# Mutating a minibinder against MraZ

The target is the transcriptional regulator MraZ from a Clostridiales bacterium.

Target sequence: MADLELTNGMQDAAAPVMPDMTGLSDEDRALIEKYSHTFTGTFAHTLDSKGRMVIPLAFRDMLGKTFTVAPEFDFKSIAVYPELAYVHMRESHDKALQETGNPERKKYLQWLDAYTFRAQECDGQGRVLLPARLRQIILGEDKDVDIMGAGDHLRIAVRVKCEDQLMDFIANIDSVLANM

Starting binder: MTPEEQRAEIFEEFMRSVLAAAAEPDPKQRAADFDEVTDDLFEYGDKLGEIGGREGEELYERMPQINAEVRYAAR

This is the structural model for those sequences.
């Protein structure tokens, strides 16, 4: 089976590997283990007519059996959280609300929760149906998406918008670096 | 037919359909042809799942990405 030329570059971004752990200090071992659960890379996908997609193999074990599909914080892309990452994110909002009582955060969380869909699963082939209401708001009619690692979760967005956002970020990289 | 021959036949059929869609000169028909290929990926996934094996999983990892890249390039 020869499929080499079309897939070569796409496979390299999907395959994190565990380094040789022999001889490492406890601190270095803990760091490697921490970052072995970091979502990295970008993978092109197309939604089918029903709004289904395939989750890359590299991400399936990291997501766990069930996971949460929600808006990203700005409602401009879709977030896919491992359950533990979701509860940590959501708890941080509750703590901030308890400390300040900010009415905008309360309103924001009401809408965030309304468009959050818990207990999602892949099927045996890693396929998932994105919730229709979330697709309508964030993706519209676009079927060409990127799935991107975002540290503790995945992000799904319209591919052309990701390209535009990346070019804007690069065009402003010196300003970004100066403010770090 | 061996599992490996079955997988190869599925991948060959998929590649023929992707390349045929990309070769369609009319943009409206090209988009419709790619939509059909994208829907068919779930049928290919079901067939590969019935055959089973690590090779089928790896093949089904690549096929959606190939489809997405060729479709986007040909849009």

Every structure and outcome here is a computed prediction, and none has been measured in an experiment.

1. The combined T38S, D46E, L59T and P64K change seems to hurt predicted binding badly, so the starting design remains the parent, the one on which mutants are built. In that design, binder T38 on helix 2 rests against target T46 and D48, binder D46 pairs with target R127, and binder P64 on helix 3 lies on target H45 and V54. Binder L59 makes no lasting contact. The mutant cannot be placed reliably on the target, so no one mutation can be blamed.

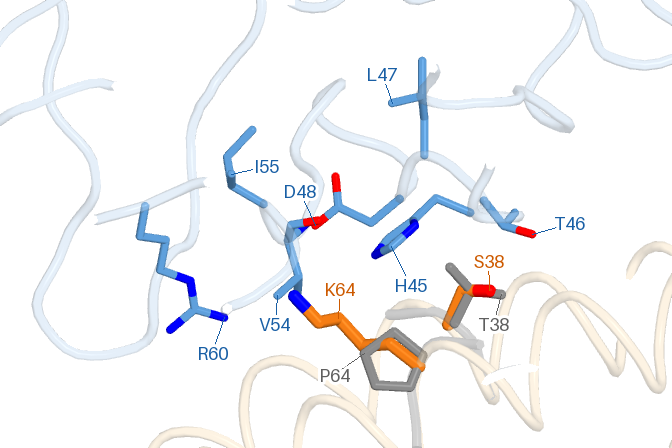
T38S and P64K overlaid on the parent's pose near target H45, T46, D48 and V54, with old side chains gray, new ones orange and target residues blue. These views use one predicted model apiece and draw its polar contacts as dashes; the description keeps to bonds found in a majority of the models.

2. Computed for E4K, D46N, Y60F and I66S: much weaker binding, and the parent stays. Binder Y60 normally sits against target V54, Q125 and R127, and binder I66 against target T7, while binder E4 has no steady partner. D46N removes the charge that pairs with target R127, a plausible cost, but the mutant has no dependable pose in which to check it.

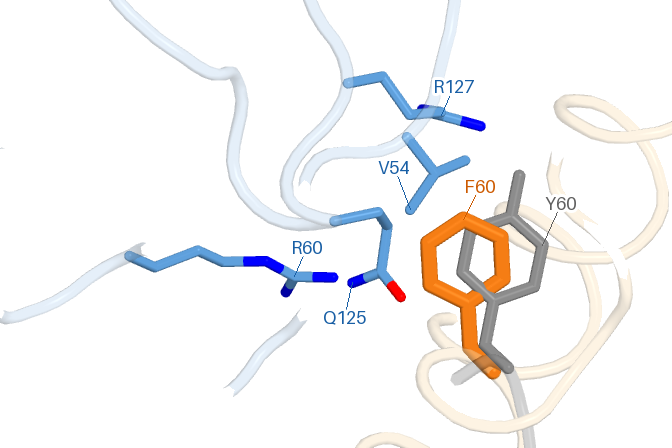
Y60F overlaid on the parent's pose, beside target V54, R60, Q125 and R127.

3. In silico, G49Q, R62Q, R71K and Y72N should lower affinity sharply, and they are dropped. In the parent, R71 forms a salt bridge with target D144, and the binder's Y72 ring lies across target D144, R159 and E163, hydrogen bonding to the last. Binder R62 meets target T7 and Q11, and binder G49 grazes target Q125. The mutant's placement is uncertain, though asparagine seems unlikely to cover the surface that tyrosine does.

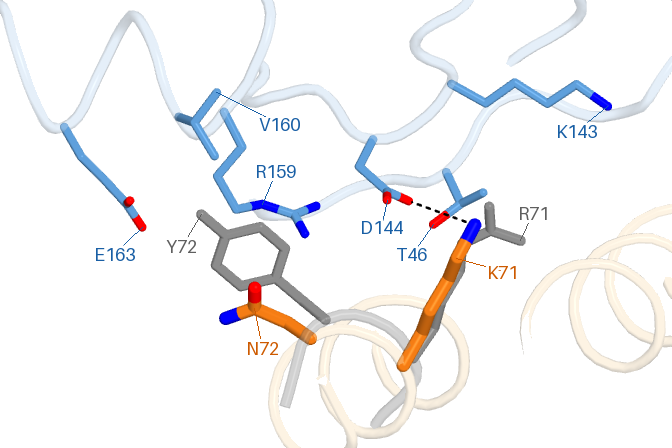
R71K and Y72N with target T46, D144, R159 and E163.

4. The T38S change alone seems to do great harm to predicted binding and is not kept. Threonine fits against target T46 and D48, whereas serine only skims that region. The binder shifts, losing the packing of its R71 on target T46 and its Y72 on target D144. The side chains differ by just a methyl group, which presumably helps seat helix 2 and, through it, helix 3.

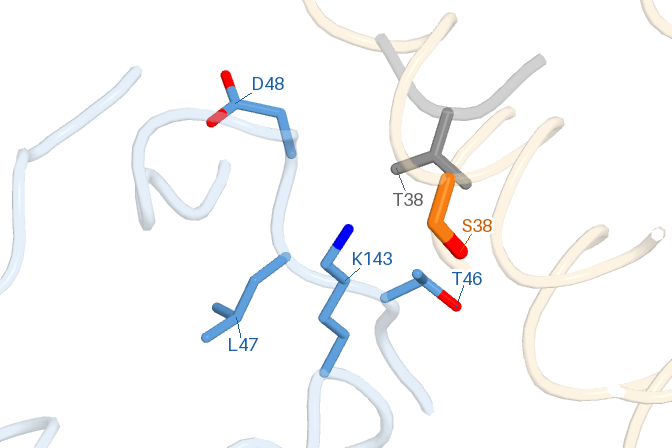
T38S with target T46, L47, D48 and K143.

5. Computed for E13R, M15R, E57L and Y72K: far weaker binding, leaving the parent in place. Binder E13 and M15, on helix 1, have no regular target contact, and binder E57 only brushes target L57. Y72K is the natural suspect, since it trades the ring on target D144, R159 and E163 for a flexible cation. No trustworthy pose emerges to support that guess.

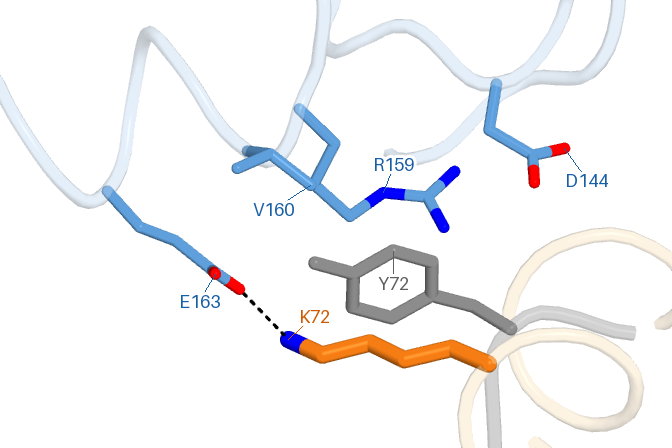
Y72K with target D144, R159, V160 and E163.

6. In silico, L59H should lower affinity, so leucine stays. Neither side chain at this helix 3 position holds a target contact, yet neighboring binder Y60 comes away from target R127. The effect looks indirect, perhaps because a polar ring disturbs the binder's own packing.

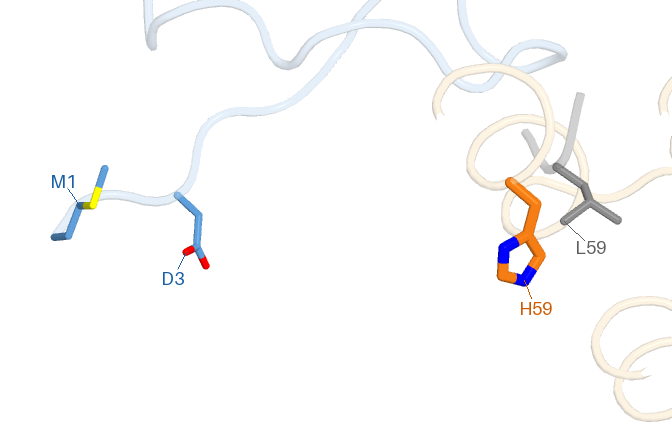
L59H with target M1 and D3.

7. The combined M15R, E36A, Y60F and V70Y change seems to help predicted binding, and this mutant becomes the parent. Binder R15 and Y70 both reach L4 in the target's N-terminal loop, where their predecessors had no stable contact. Binder F60 retains the contacts with target V54, Q125 and R127 without a hydroxyl, and binder position 36 stays off the interface. Covering an exposed leucine could explain the gain, but the mutations are not tested separately.

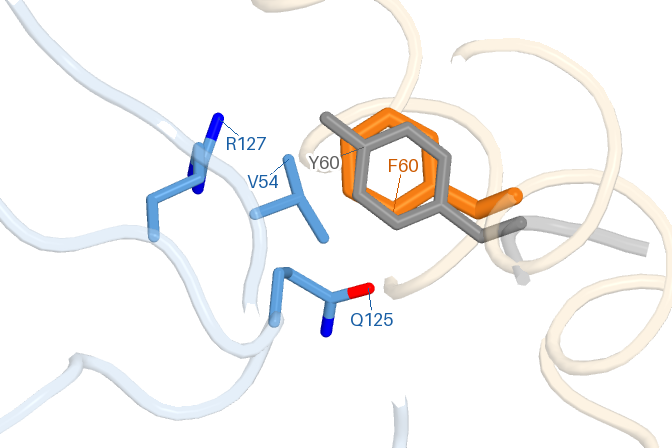
Y60F with target V54, Q125 and R127.

8. Computed for G45A: weaker binding, so glycine is retained. On helix 2, it hardly touches target Q125 and R127, while alanine presses on both, and binder F60 loses its contact with target R127. New interactions of binder L19 with target L4 and binder E61 with target R60 do not compensate. Even a methyl group may crowd this spot.

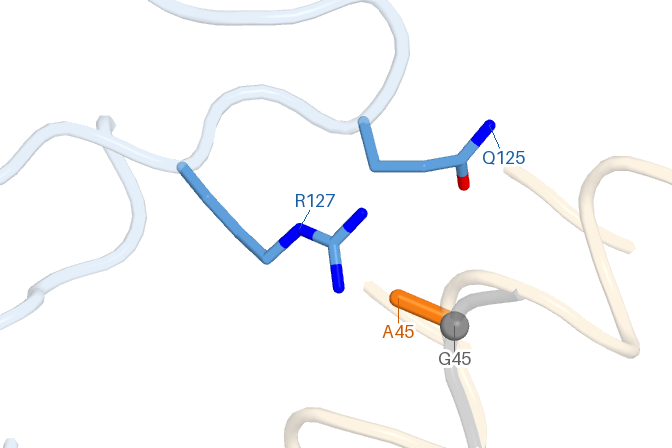
G45A with target Q125 and R127.

9. In silico, F42Y, G45D, Q65V and I66F should greatly lower affinity, and the parent stands. Binder F42, on helix 2, nestles among target D48, R52, M53, V54 and R127. Tyrosine instead hydrogen bonds to the backbone of target V54, and the binder moves, breaking the salt bridges from its E43 and D46 to target R52 and R127. Binder D45 and V65 make only glancing contacts, and F66 loses the hold isoleucine had on target L6. The displacement probably matters, whichever mutation drives it.

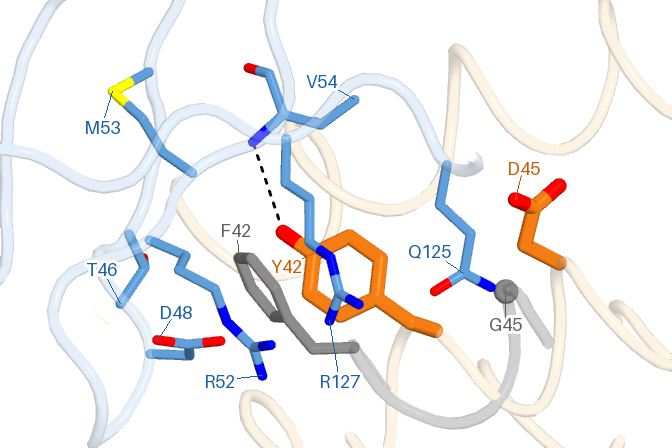
F42Y and G45D with target D48, R52, M53, V54, Q125 and R127.

10. The F42N change seems to hurt in the model and is discarded. Asparagine hydrogen bonds to target D48, R52 and R127, but gives up the ring's packing, including that on target M53 and V54. Binder E43 also parts from target R52. Despite its charged residues, this site apparently gains more from a buried nonpolar ring than from hydrogen bonds that must compete with water.

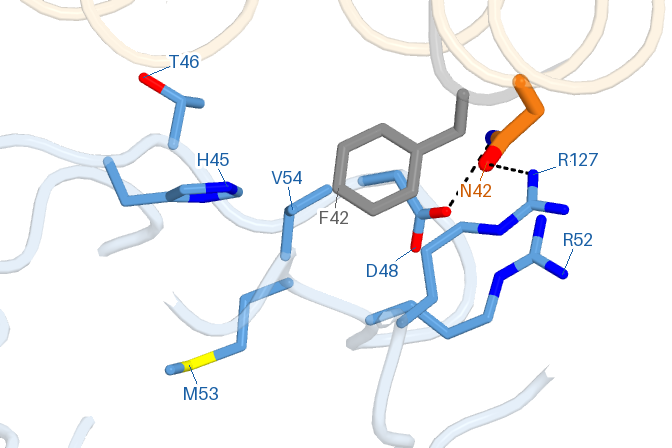
F42N with target D48, R52, M53, V54 and R127.

11. Computed for K47E: essentially unaltered binding, and the parent keeps its lysine. Neither residue at this helix 2 position engages the target, which probably explains why reversing the charge matters so little. Elsewhere, binder F42 picks up target H45 while binder Y72 lets go of target D144.

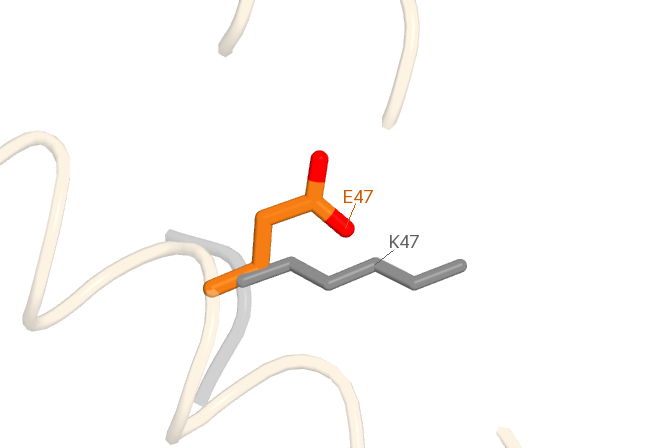
K47E, with no target residue near enough to draw.

12. In silico, R15Q, L19F, F42Y and A68S should reduce affinity steeply, and none is carried forward. Binder Q15 loses arginine's contact with target L4, and binder position 19 remains unengaged. Binder Y42 keeps target D48, V54 and R127 but leaves R52 and M53, and the bridge from binder E43 to target R52 breaks again. Binder S68 adds hydrogen bonds to target T46 and the H45 backbone, but these do not rescue the combination.

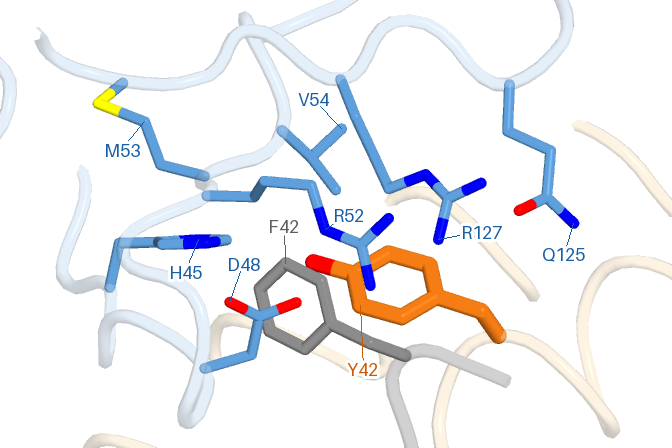
F42Y with target D48, R52, M53, V54 and R127.

13. The combined F42W, Q65M, I66K and R75K change seems very damaging to predicted binding, so the parent is unchanged. Binder W42 hydrogen bonds to target D48 but no longer lies on M53 and V54, suggesting that the larger ring fits poorly. Binder M65 trades target M10 for P56, binder K66 loses target L6, and binder K75 gains a salt bridge to target D144. Meanwhile, binder E43 and E69 lose theirs to target R52 and R159, so the cost may be spread widely.

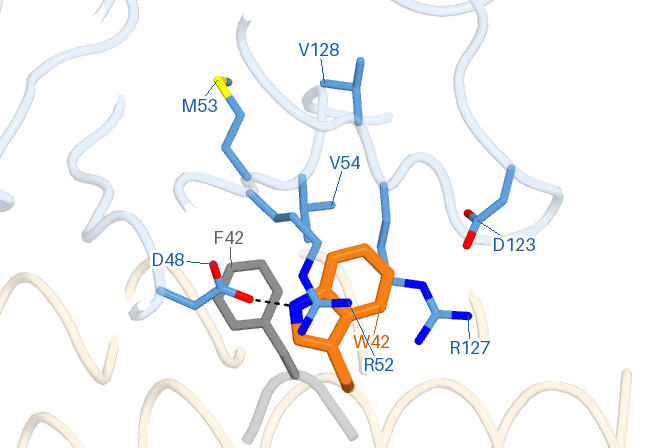
F42W with target D48, R52, M53, V54 and R127.

14. Computed for Y44L: tighter binding, making this mutant the parent. Neither tyrosine nor leucine at this helix 2 position has a persistent target contact, and the only addition is binder E58 against target L57. The contacts do not really explain the gain, though leucine might let the binder's helices settle together better.

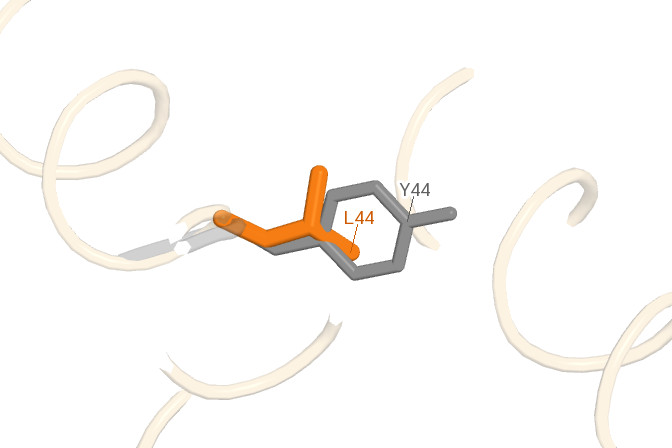
Y44L, with no target residue within drawing range.

15. In silico, P64L should raise affinity, and it joins the parent. Leucine sits on the same target strand residues as proline, H45 and V54. Some packing is lost elsewhere, between binder F11, E58 and F60 and target L4, L57 and Q125, respectively. Leucine plausibly covers the patch more fully, and it restores a backbone amide hydrogen that may steady helix 3. The earlier mutant containing P64K also removed proline, but brought a charge here along with other mutations.

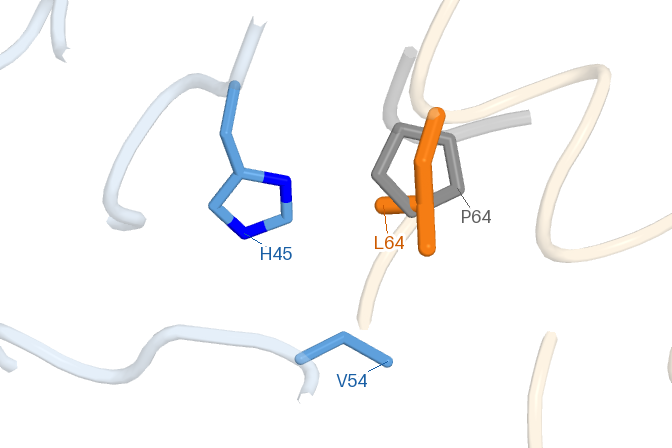
P64L with target H45 and V54.

16. The combined R15L, D39E, G45R and F60Y change seems to hurt modelled binding severely and is set aside. Binder E39 preserves aspartate's hydrogen bonds to target S49, binder Y60 still meets target V54, and binder L15 loses only a faint touch on target L4. Binder R45 hydrogen bonds to the backbone of target Q125 but brings positive charge near target R60. The pose changes, separating binder E43 from target R52 and binder Y70 from target L4. Bulk and repulsion at position 45 are a reasonable, unproven explanation.

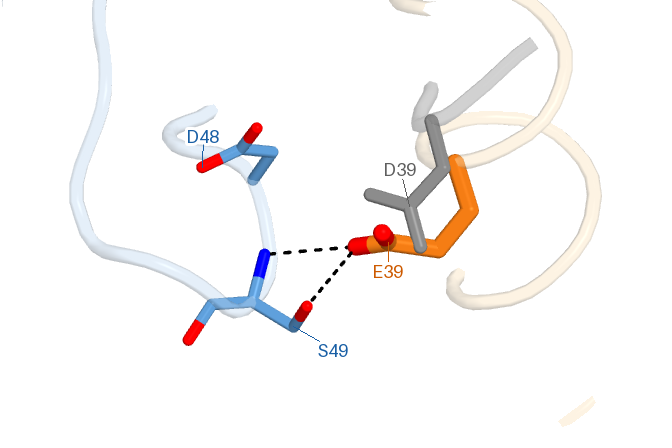
D39E with target D48 and S49.

17. Computed for L19F, G45N, E58F and Y72R: much weaker binding, so the parent holds. Binder F19 gains target L4, binder N45 leans on target Q125, and binder F58 meets target L57 in place of A13. Binder R72 forms a salt bridge with target E163, but sacrifices the tyrosine's packing and sits close to the like charge of target R159. Binder E43 again loses target R52. Positions 45 and 72 are both plausible sources of the drop.

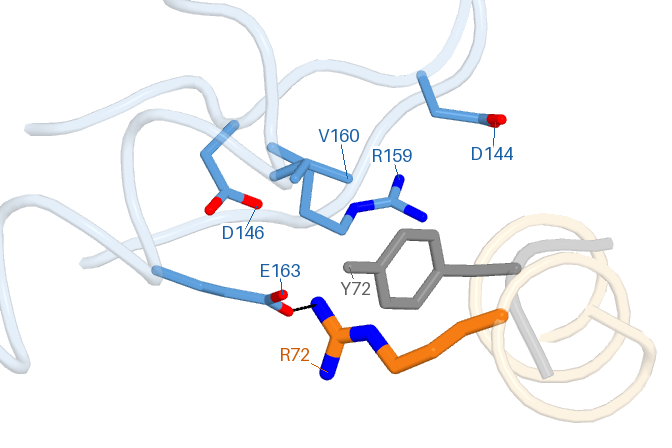
Y72R with target D144, R159 and E163.

18. In silico, R62I should not appreciably alter affinity, and it is not adopted. Arginine at this helix 3 position just grazes target L6, whereas isoleucine settles against target L6 and M10. The pairing is chemically sensible, and the contacts leave unexplained why it brings no clear benefit.

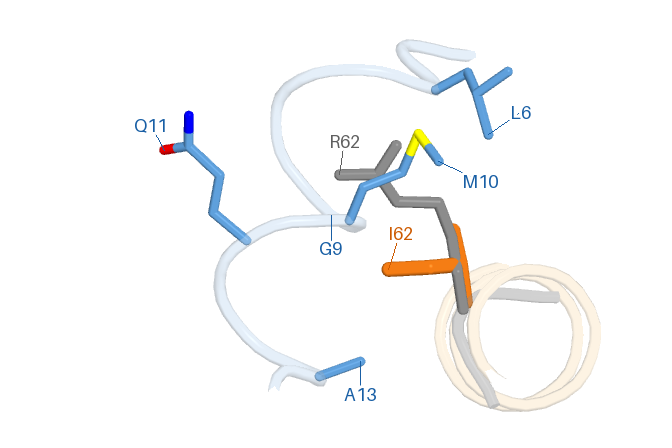
R62I with target L6, M10 and nearby residues.

The best design is mutant 15, which carries M15R, E36A, Y44L, Y60F, P64L and V70Y. Its interface is modelled with confidence, and it is predicted to bind far better than the starting design.

Final binder: MTPEEQRAEIFEEFRRSVLAAAAEPDPKQRAADFDAVTDDLFELGDKLGEIGGREGEELFERMLQINAEYRYAAR

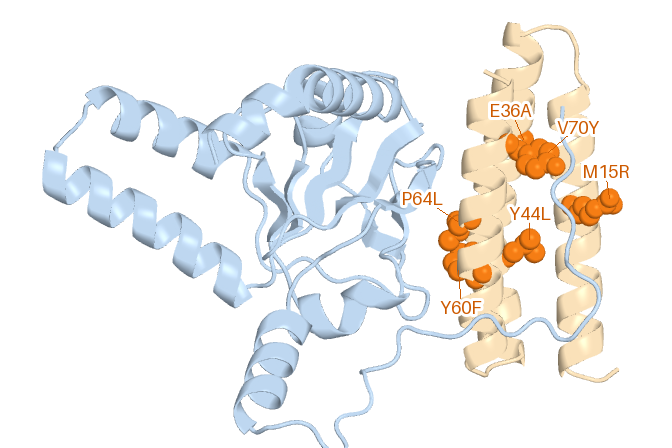
The final complex, with the target pale blue, the binder pale orange and side chains that differ from the start as orange spheres.

On binder helix 2, the predictions favor threonine at 38 against target T46 and D48, phenylalanine at 42 among target D48, R52, M53, V54 and R127, and glycine at 45 beside target Q125 and R127. Single mutations support each preference. Around them, the acidic binder residues D35, E43 and D46 pair with target K143, R52 and R127, and binder D39 hydrogen bonds to target S49. Every mutant seen to lose the E43 bridge fares worse, although that may be a symptom of poor seating.

On binder helix 3, they favor leucine over proline at 64, against target H45 and V54. With less direct evidence, they favor aromatic side chains at binder 60 on target V54, at binder 70 along the target's N-terminus, and at binder 72 across target D144, R159 and E163. Binder E69 and R71 supply complementary charges for target R159 and D144. Away from the interface, leucine is preferred at binder 44 and 59.

The predictions argue against trimming binder T38, adding a side chain at 45, making 42 larger or more polar and, more tentatively, removing the ring at 72. An extra hydrogen bond or salt bridge is not expected to help on this target if it comes at the expense of close packing.